Researcher: A phenylalanine on one strand of the target sits among several binder side chains. The target is a phage ABA sandwich domain-containing protein from Rhizobium leguminosarum.

Target sequence: MTLSELIEALENATRPDREIDAQIWLLLTEGATRSTSHIVSATNAWPHFDIDETRDSSGRLITVPAYTASVDAAMDLAVAKVDDGATDIEVAYRSVDGNPHGRAEICGPTVFGMAKSKTPAMALVLATLKAIQAKLADAALRDQGTAPQEPRP

Starting binder, a 69-residue minibinder: GTVVIPIKKATSELEDDYAILTLYPKDEEDGEPNTATVSAKDMDKVVALVKLLNSPEDEADKKVAITKN

A model of the two together, with the target as the first chain:
Amino acid sequence: MTLSELIEALENATRPDREIDAQIWLLLTEGATRSTSHIVSATNAWPHFDIDETRDSSGRLITVPAYTASVDAAMDLAVAKVDDGATDIEVAYRSVDGNPHGRAEICGPTVFGMAKSKTPAMALVLATLKAIQAKLADAALRDQGTAPQEPRP
Amino acid sequence: GTVVIPIKKATSELEDDYAILTLYPKDEEDGEPNTATVSAKDMDKVVALVKLLNSPEDEADKKVAITKN
């Protein structure tokens, strides 16, 4: 799943979502893999079903952090991925006419992201992904605008 | 290929749209606890498997076969 697809999925989400959490982890964790296996009791008795396994770069099975459900997990993600040492990260709970929602803003010298969502955790994750997207877009523009001014000998 | 793993115990965490299944292998040589995500459509199956693996009555049912898709 691409960053843009993940942002769109999170924008359309109405509640915390473990599939979105898994896709965030896969996108942002170098060497991460996810595979599907089929599990059954050894006697081939019911029950049987498919399982999804997520592994880090060492091949170790992990439980994907609950980014969209936990403000603590979402903040850890934002700090790990977008904090450049001078970044302000704000997250807020708001209630408008009895309809609660979340808002988040990430602002620093090299990053910016802002989002609203159904919960503070989802808003912070979404702001984090948008900050990453904006940073990549800025880097691409600088590369396009950066041309050699003088040929080397 | 299929791997058959003896299980010491299992736990599950059930959410609205998914379940987390944790399998604790009986022997250390079979690896660390195996954690996996299961689709909401199979939540009843997860509960049934955890109950079977934690049962004291039938050691033969305390094994799982896992086949990579």

How do they meet?

Modeller: That residue is target Phe49, surrounded by binder Leu21, Val38, Asp42, Lys45, Val46 and Leu49. The binder's fourth strand pairs with the target backbone at Asp52, and its fifth runs alongside target His38 to Ala42. All structures and outcomes here come from prediction, with nothing measured in a lab. Each step mutates the parent sequence, the best binder so far.

Researcher: Tell me what valine 46 to arginine with alanine 60 to lysine does to affinity.

Modeller: It lowers predicted affinity. Binder Val46 packs against target Phe49, while Ala60 only grazes target Thr43. The mutant has no reliable pose, so I can only infer that a long, charged arginine suits that hydrophobic spot poorly.

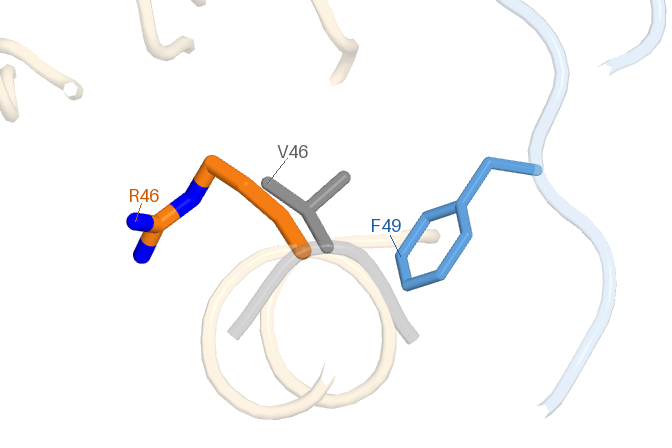
Valine 46 to arginine beside target Phe49, with the old side chain gray, the new one orange and target residues blue. In every panel, a dashed line is a polar contact in that particular model; the text goes by what most predictions agree on, which may be fewer bonds.

Researcher: Describe the change from threonine 37 to glutamate with alanine 48 to glutamate.

Modeller: Predicted affinity rises sharply, and this becomes the parent sequence. Binder position 37 keeps its backbone hydrogen bond to target Asp52 and adds a salt bridge to target Arg18. Glu48 rests on target Trp46, as alanine does. The new charge pair is the likelier cause, though the mutations arrive together.

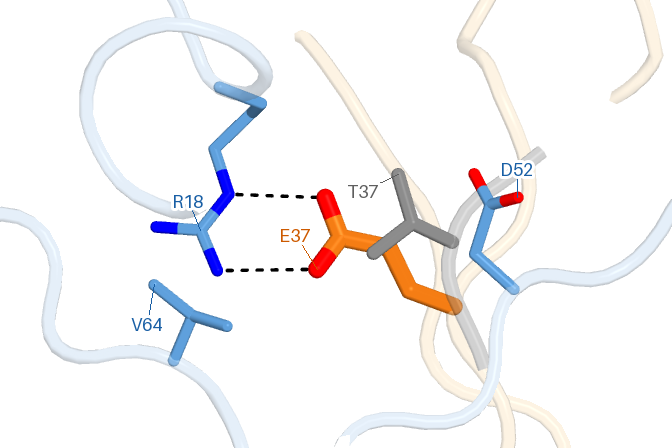
Threonine 37 to glutamate, with target Arg18, Asp52 and Val64.

Researcher: Should I prioritize glutamate 32 to leucine with lysine 68 to aspartate?

Modeller: There is no particular reason; predicted binding is about the same, so the parent sequence stays. Neither residue at binder position 32 holds a steady contact, and position 68 only brushes target Thr36 and Ser37 with either charge.

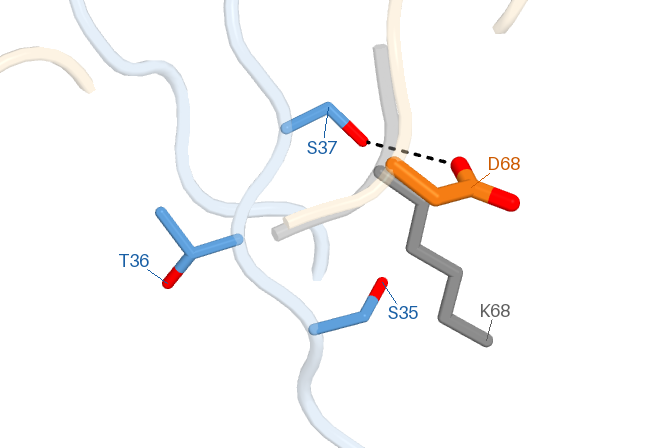
Lysine 68 to aspartate near target Ser35, Thr36 and Ser37.

Researcher: What do threonine 35 to serine and aspartate 61 to glycine do?

Modeller: They leave modelled affinity about level and are not kept. Binder position 35 stays marginal near target Leu61. Gly61 gives up aspartate's hydrogen bond and packing with target Thr43, suggesting that this loop contact contributes little.

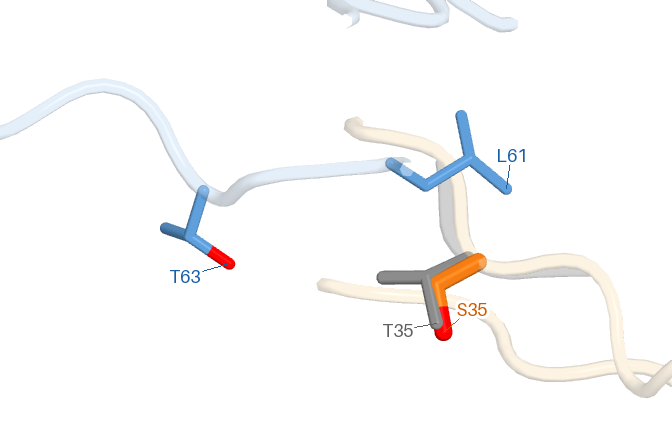
Threonine 35 to serine near target Leu61 and Thr63.

Researcher: Describe the effect of proline 33 to valine with valine 38 to leucine.

Modeller: Predicted affinity falls, so both are dropped. Binder position 33 hardly reaches target Leu61 either way. Leu38 keeps valine's contact with target Phe49 and adds Ile51, so the contacts don't explain the loss. Leucine may fit the strand less well, or the loop may need proline's stiffness.

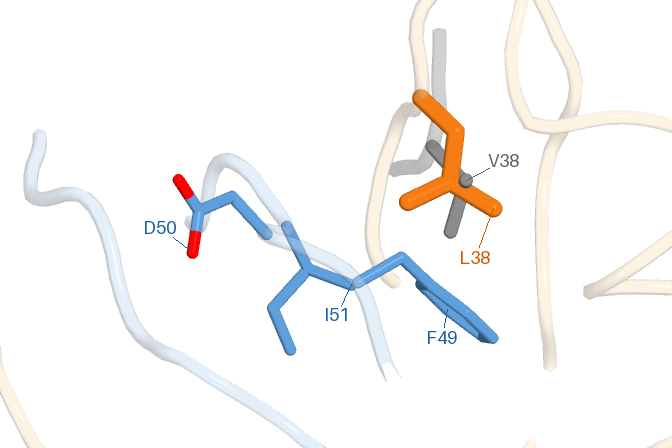
Valine 38 to leucine beside target Phe49, Asp50 and Ile51.

Researcher: Should I prioritize serine 39 to lysine with asparagine 69 to threonine?

Modeller: Yes; predicted binding rises, and both join the parent sequence. Binder Ser39 has no steady partner, whereas lysine reaches target Asp52 for a salt bridge. Thr69 keeps the backbone pairing with target Thr36 and adds a hydrogen bond to that residue's backbone. Either could help.

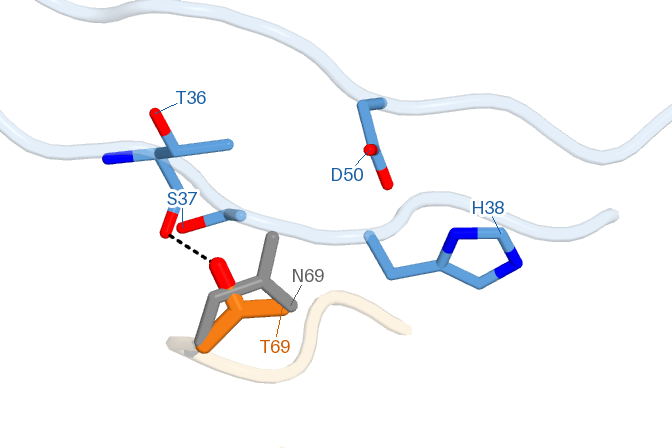
Asparagine 69 to threonine, with target Thr36, Ser37, His38 and Asp50.

Researcher: Tell me what tyrosine 18 to phenylalanine and valine 64 to tyrosine do.

Modeller: They lower predicted affinity greatly and are discarded. Binder Phe18 still lies against target Arg18. Tyr64, however, loses valine's packing on target Ile39, as does binder Ile66, and the helix contacts shift. The large ring probably disturbs the fit along this strand.

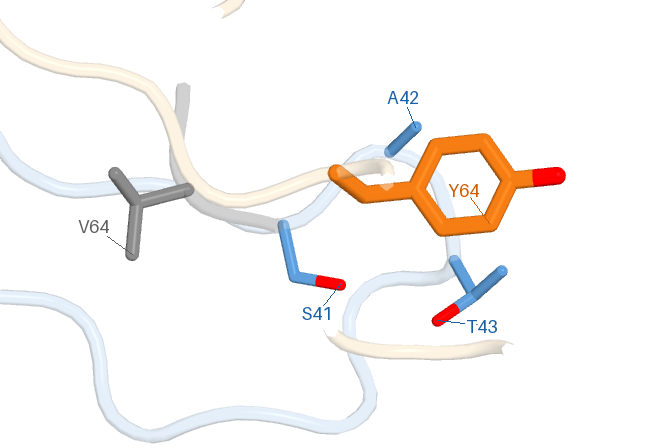
Valine 64 to tyrosine, with the old binder laid onto the new pose, near target Ser41, Ala42 and Thr43.

Researcher: How does affinity change with leucine 21 to tryptophan and lysine 45 to arginine?

Modeller: The prediction drops steeply, so the parent sequence stands. Binder Trp21 extends beyond target Phe49 to Ile39 and Ile51, and Arg45 keeps lysine's packing on target Pro47 and Phe49. But binder Leu49 loses target Ile39 and Pro47, and Glu48 loses target Trp46. Tryptophan's bulk may push the helix aside.

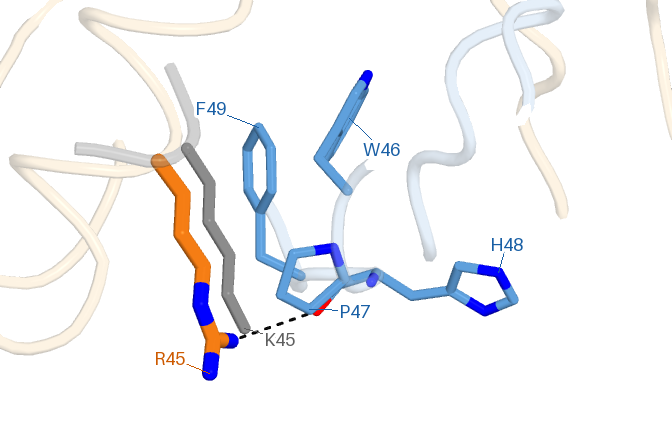
Lysine 45 to arginine beside target Trp46, Pro47, His48 and Phe49.

Researcher: Is aspartate 61 to histidine with threonine 67 to leucine a priority?

Modeller: Not especially; expected binding is similar, and neither is kept. Binder His61 loosens contact with target Thr43. Leu67 trades a backbone bond with target His38 for packing on Ile39. Helix contacts shift here too, so such shifts alone need not be costly.

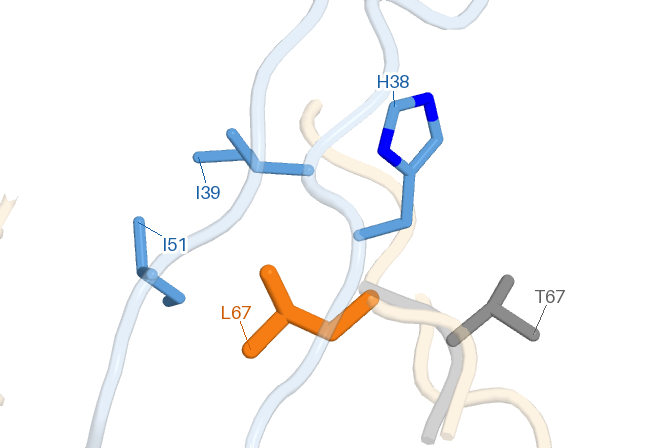
Threonine 67 to leucine near target His38, Ile39 and Ile51.

Researcher: What do lysine 68 to arginine and threonine 69 to asparagine do?

Modeller: They leave predicted affinity much as it is, so the parent sequence stays. Binder Arg68 goes from marginal contact to a salt bridge with target Glu53, but sits near the like charge of target Arg55. Asn69 loses the hydrogen bonds to target Thr36. These effects may cancel, or all be small.

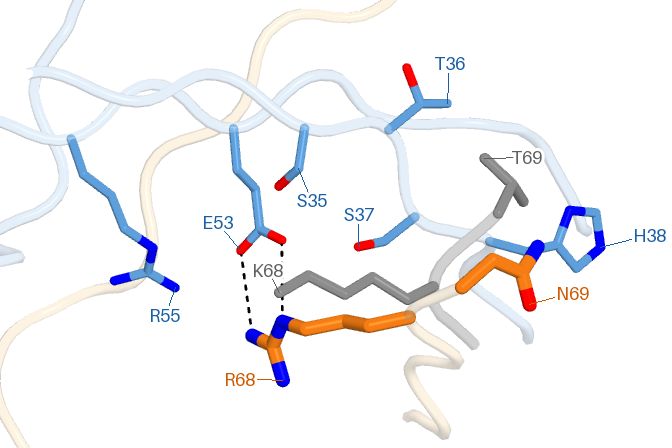
Lysine 68 to arginine and threonine 69 to asparagine, with target Thr36, Ser37, Glu53 and Arg55.

Researcher: Describe the change from alanine 36 to tyrosine with glutamate 37 to aspartate.

Modeller: Predicted affinity rises, giving a new parent sequence. Binder Ala36 touches only target Ile51, while tyrosine's ring also covers Glu53 and Leu61. Asp37 keeps the salt bridge to target Arg18 and adds another to Arg34. Broader packing and better charge pairing are both plausible causes.

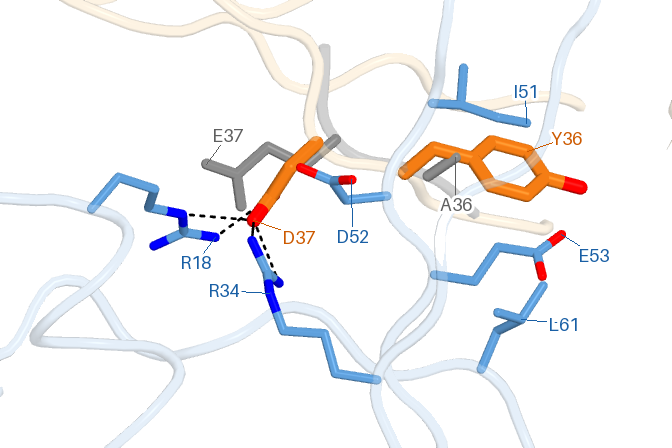
Glutamate 37 to aspartate and alanine 36 to tyrosine, with target Arg18, Arg34, Ile51, Glu53 and Leu61.

Researcher: Should I prioritize tyrosine 36 to lysine with lysine 68 to glutamate?

Modeller: No; predicted binding falls, and both are dropped. Binder Lys36 gains a salt bridge to target Glu53 but loses Leu61. Position 68 stays peripheral and tolerates an acid in an earlier step, so losing the ring is the likelier cost.

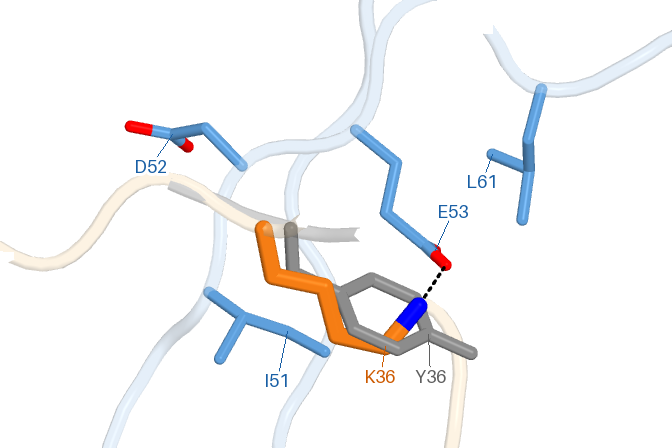
Tyrosine 36 to lysine, with target Ile51, Asp52, Glu53 and Leu61.

Researcher: Tell me what alanine 65 to histidine and isoleucine 66 to valine do.

Modeller: They barely move computed affinity and are not adopted. Binder His65 keeps the backbone bond to target Val40 and adds packing on Val40 and Ala42. The shorter Val66 holds target Ile39 but no longer reaches Ile51, possibly offsetting that gain.

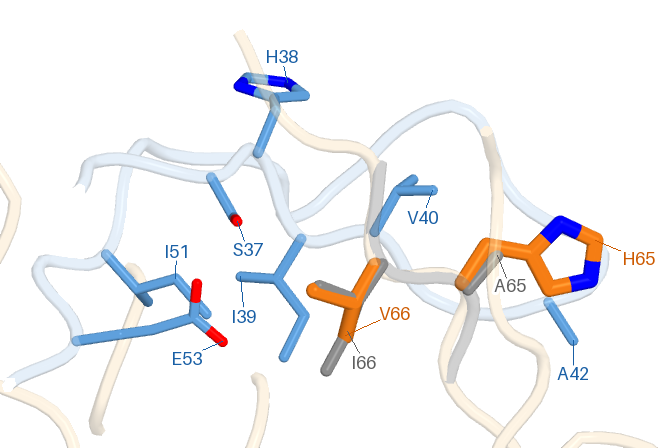
Isoleucine 66 to valine and alanine 65 to histidine, with target Ile39, Val40, Ala42 and Ile51.

Researcher: Describe the effect of tyrosine 36 to histidine with glutamate 48 to leucine.

Modeller: Predicted affinity falls a long way, so the parent sequence stands. Binder His36 hydrogen-bonds to target Glu53 but, like lysine, misses Leu61. Leu48 only skims target Trp46, where glutamate packs. Either loss could be responsible.

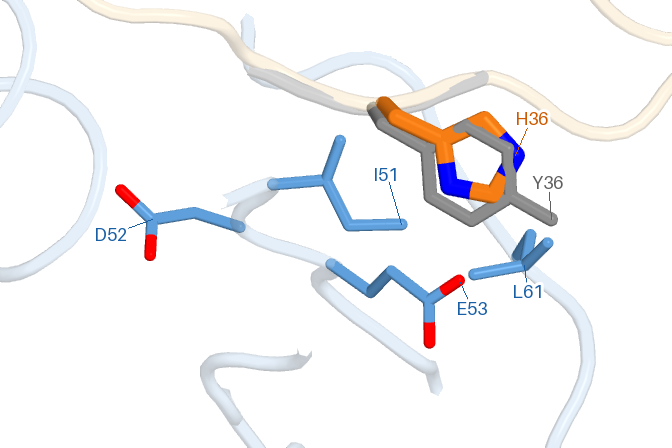
Tyrosine 36 to histidine, with target Ile51, Asp52, Glu53 and Leu61.

Researcher: Should I prioritize lysine 45 to glutamate with aspartate 61 to glutamate?

Modeller: There is little reason; predicted binding holds, and neither is kept. Binder Glu45 loses a hydrogen bond to the backbone of target His48 but still packs on Pro47 and Phe49, so packing seems to matter more than charge here. Glu61 loses the bond to target Thr43.

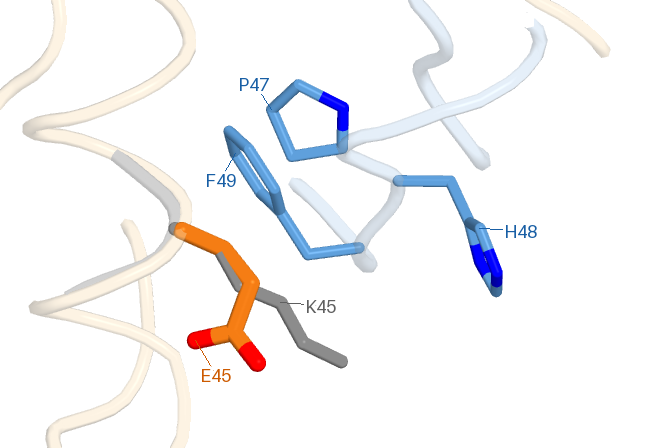
Lysine 45 to glutamate beside target Pro47, His48 and Phe49.

Researcher: What do leucine 23 to aspartate and valine 38 to isoleucine do?

Modeller: They lower predicted affinity severely and are discarded. No dependable pose emerges. Binder Leu23 scarcely meets target Ile39, but a charge there may destabilize the binder's own core. Isoleucine could also crowd target Phe49, where Val38 packs.

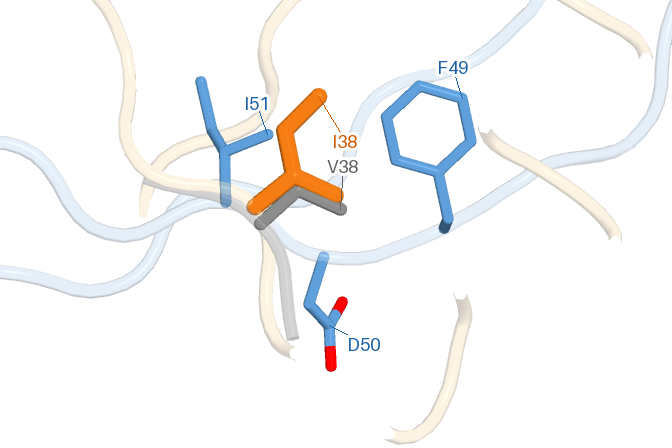
Valine 38 to isoleucine beside target Phe49, Asp50 and Ile51.

Researcher: Describe the change from alanine 65 to serine with threonine 67 to asparagine.

Modeller: Predicted affinity holds steady, and the parent sequence stays. Before and after, these binder positions bond to target Val40 and His38 through the backbone, which probably explains their tolerance.

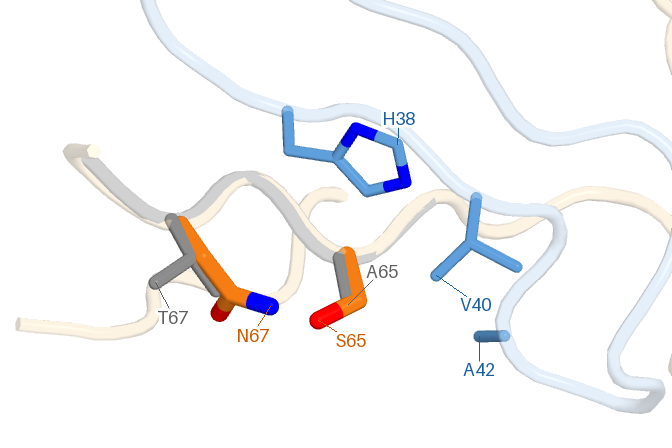
Alanine 65 to serine and threonine 67 to asparagine, with target His38, Val40 and Ala42.

Researcher: Should I prioritize lysine 45 to phenylalanine with leucine 49 to tryptophan?

Modeller: No; predicted binding falls, and neither is kept. Both binder rings touch target Phe49, and Phe45 gains target Trp46 while Trp49 gains target Ile39. However, both lose the original residues' packing on target Pro47, suggesting they are too bulky to sit as snugly.

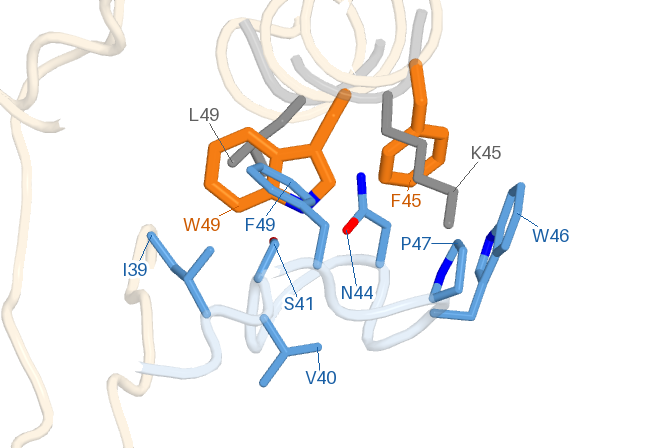
Leucine 49 to tryptophan and lysine 45 to phenylalanine, with target Ile39, Trp46, Pro47 and Phe49.

Researcher: Which binder comes out best?

Modeller: The one carrying Tyr36, Asp37, Lys39, Glu48 and Thr69. Its predicted binding is far better than the starting binder's, and its modelled interface is confident.

Final sequence: GTVVIPIKKATSELEDDYAILTLYPKDEEDGEPNTYDVKAKDMDKVVELVKLLNSPEDEADKKVAITKT

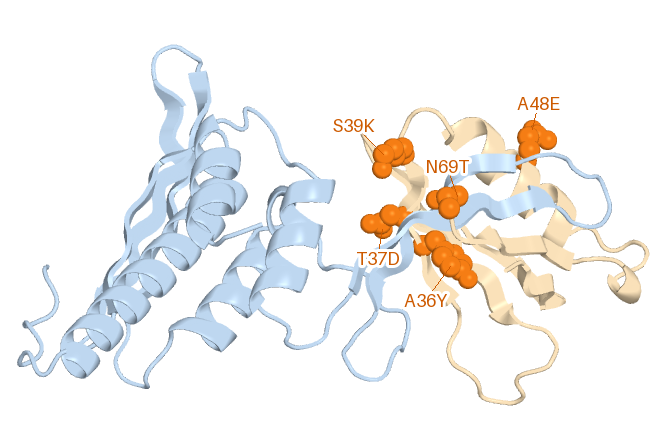
The whole final complex, with the target pale blue, the binder pale orange and side chains that differ from the start as orange spheres.

Researcher: What does this target want from a binder?

Modeller: The predictions favor strand pairing on either side of a compact hydrophobic cluster. Around target Phe49, that means binder Leu21, Val38, Val46 and Leu49, with Val64 and Ile66 against target Ile39. They favor an acid at binder position 37 for target Arg18 and Arg34, lysine at 39 for target Asp52, tyrosine at 36 spanning target Ile51 and Leu61, and glutamate at 48 against target Trp46. Binder positions 61, 65, 67 and 68 look tolerant.

They disfavor extra bulk or charge within the cluster, an acid at binder position 23, and trading Tyr36's packing for a polar bond. Because the mutations come in pairs, each single-position preference remains an inference.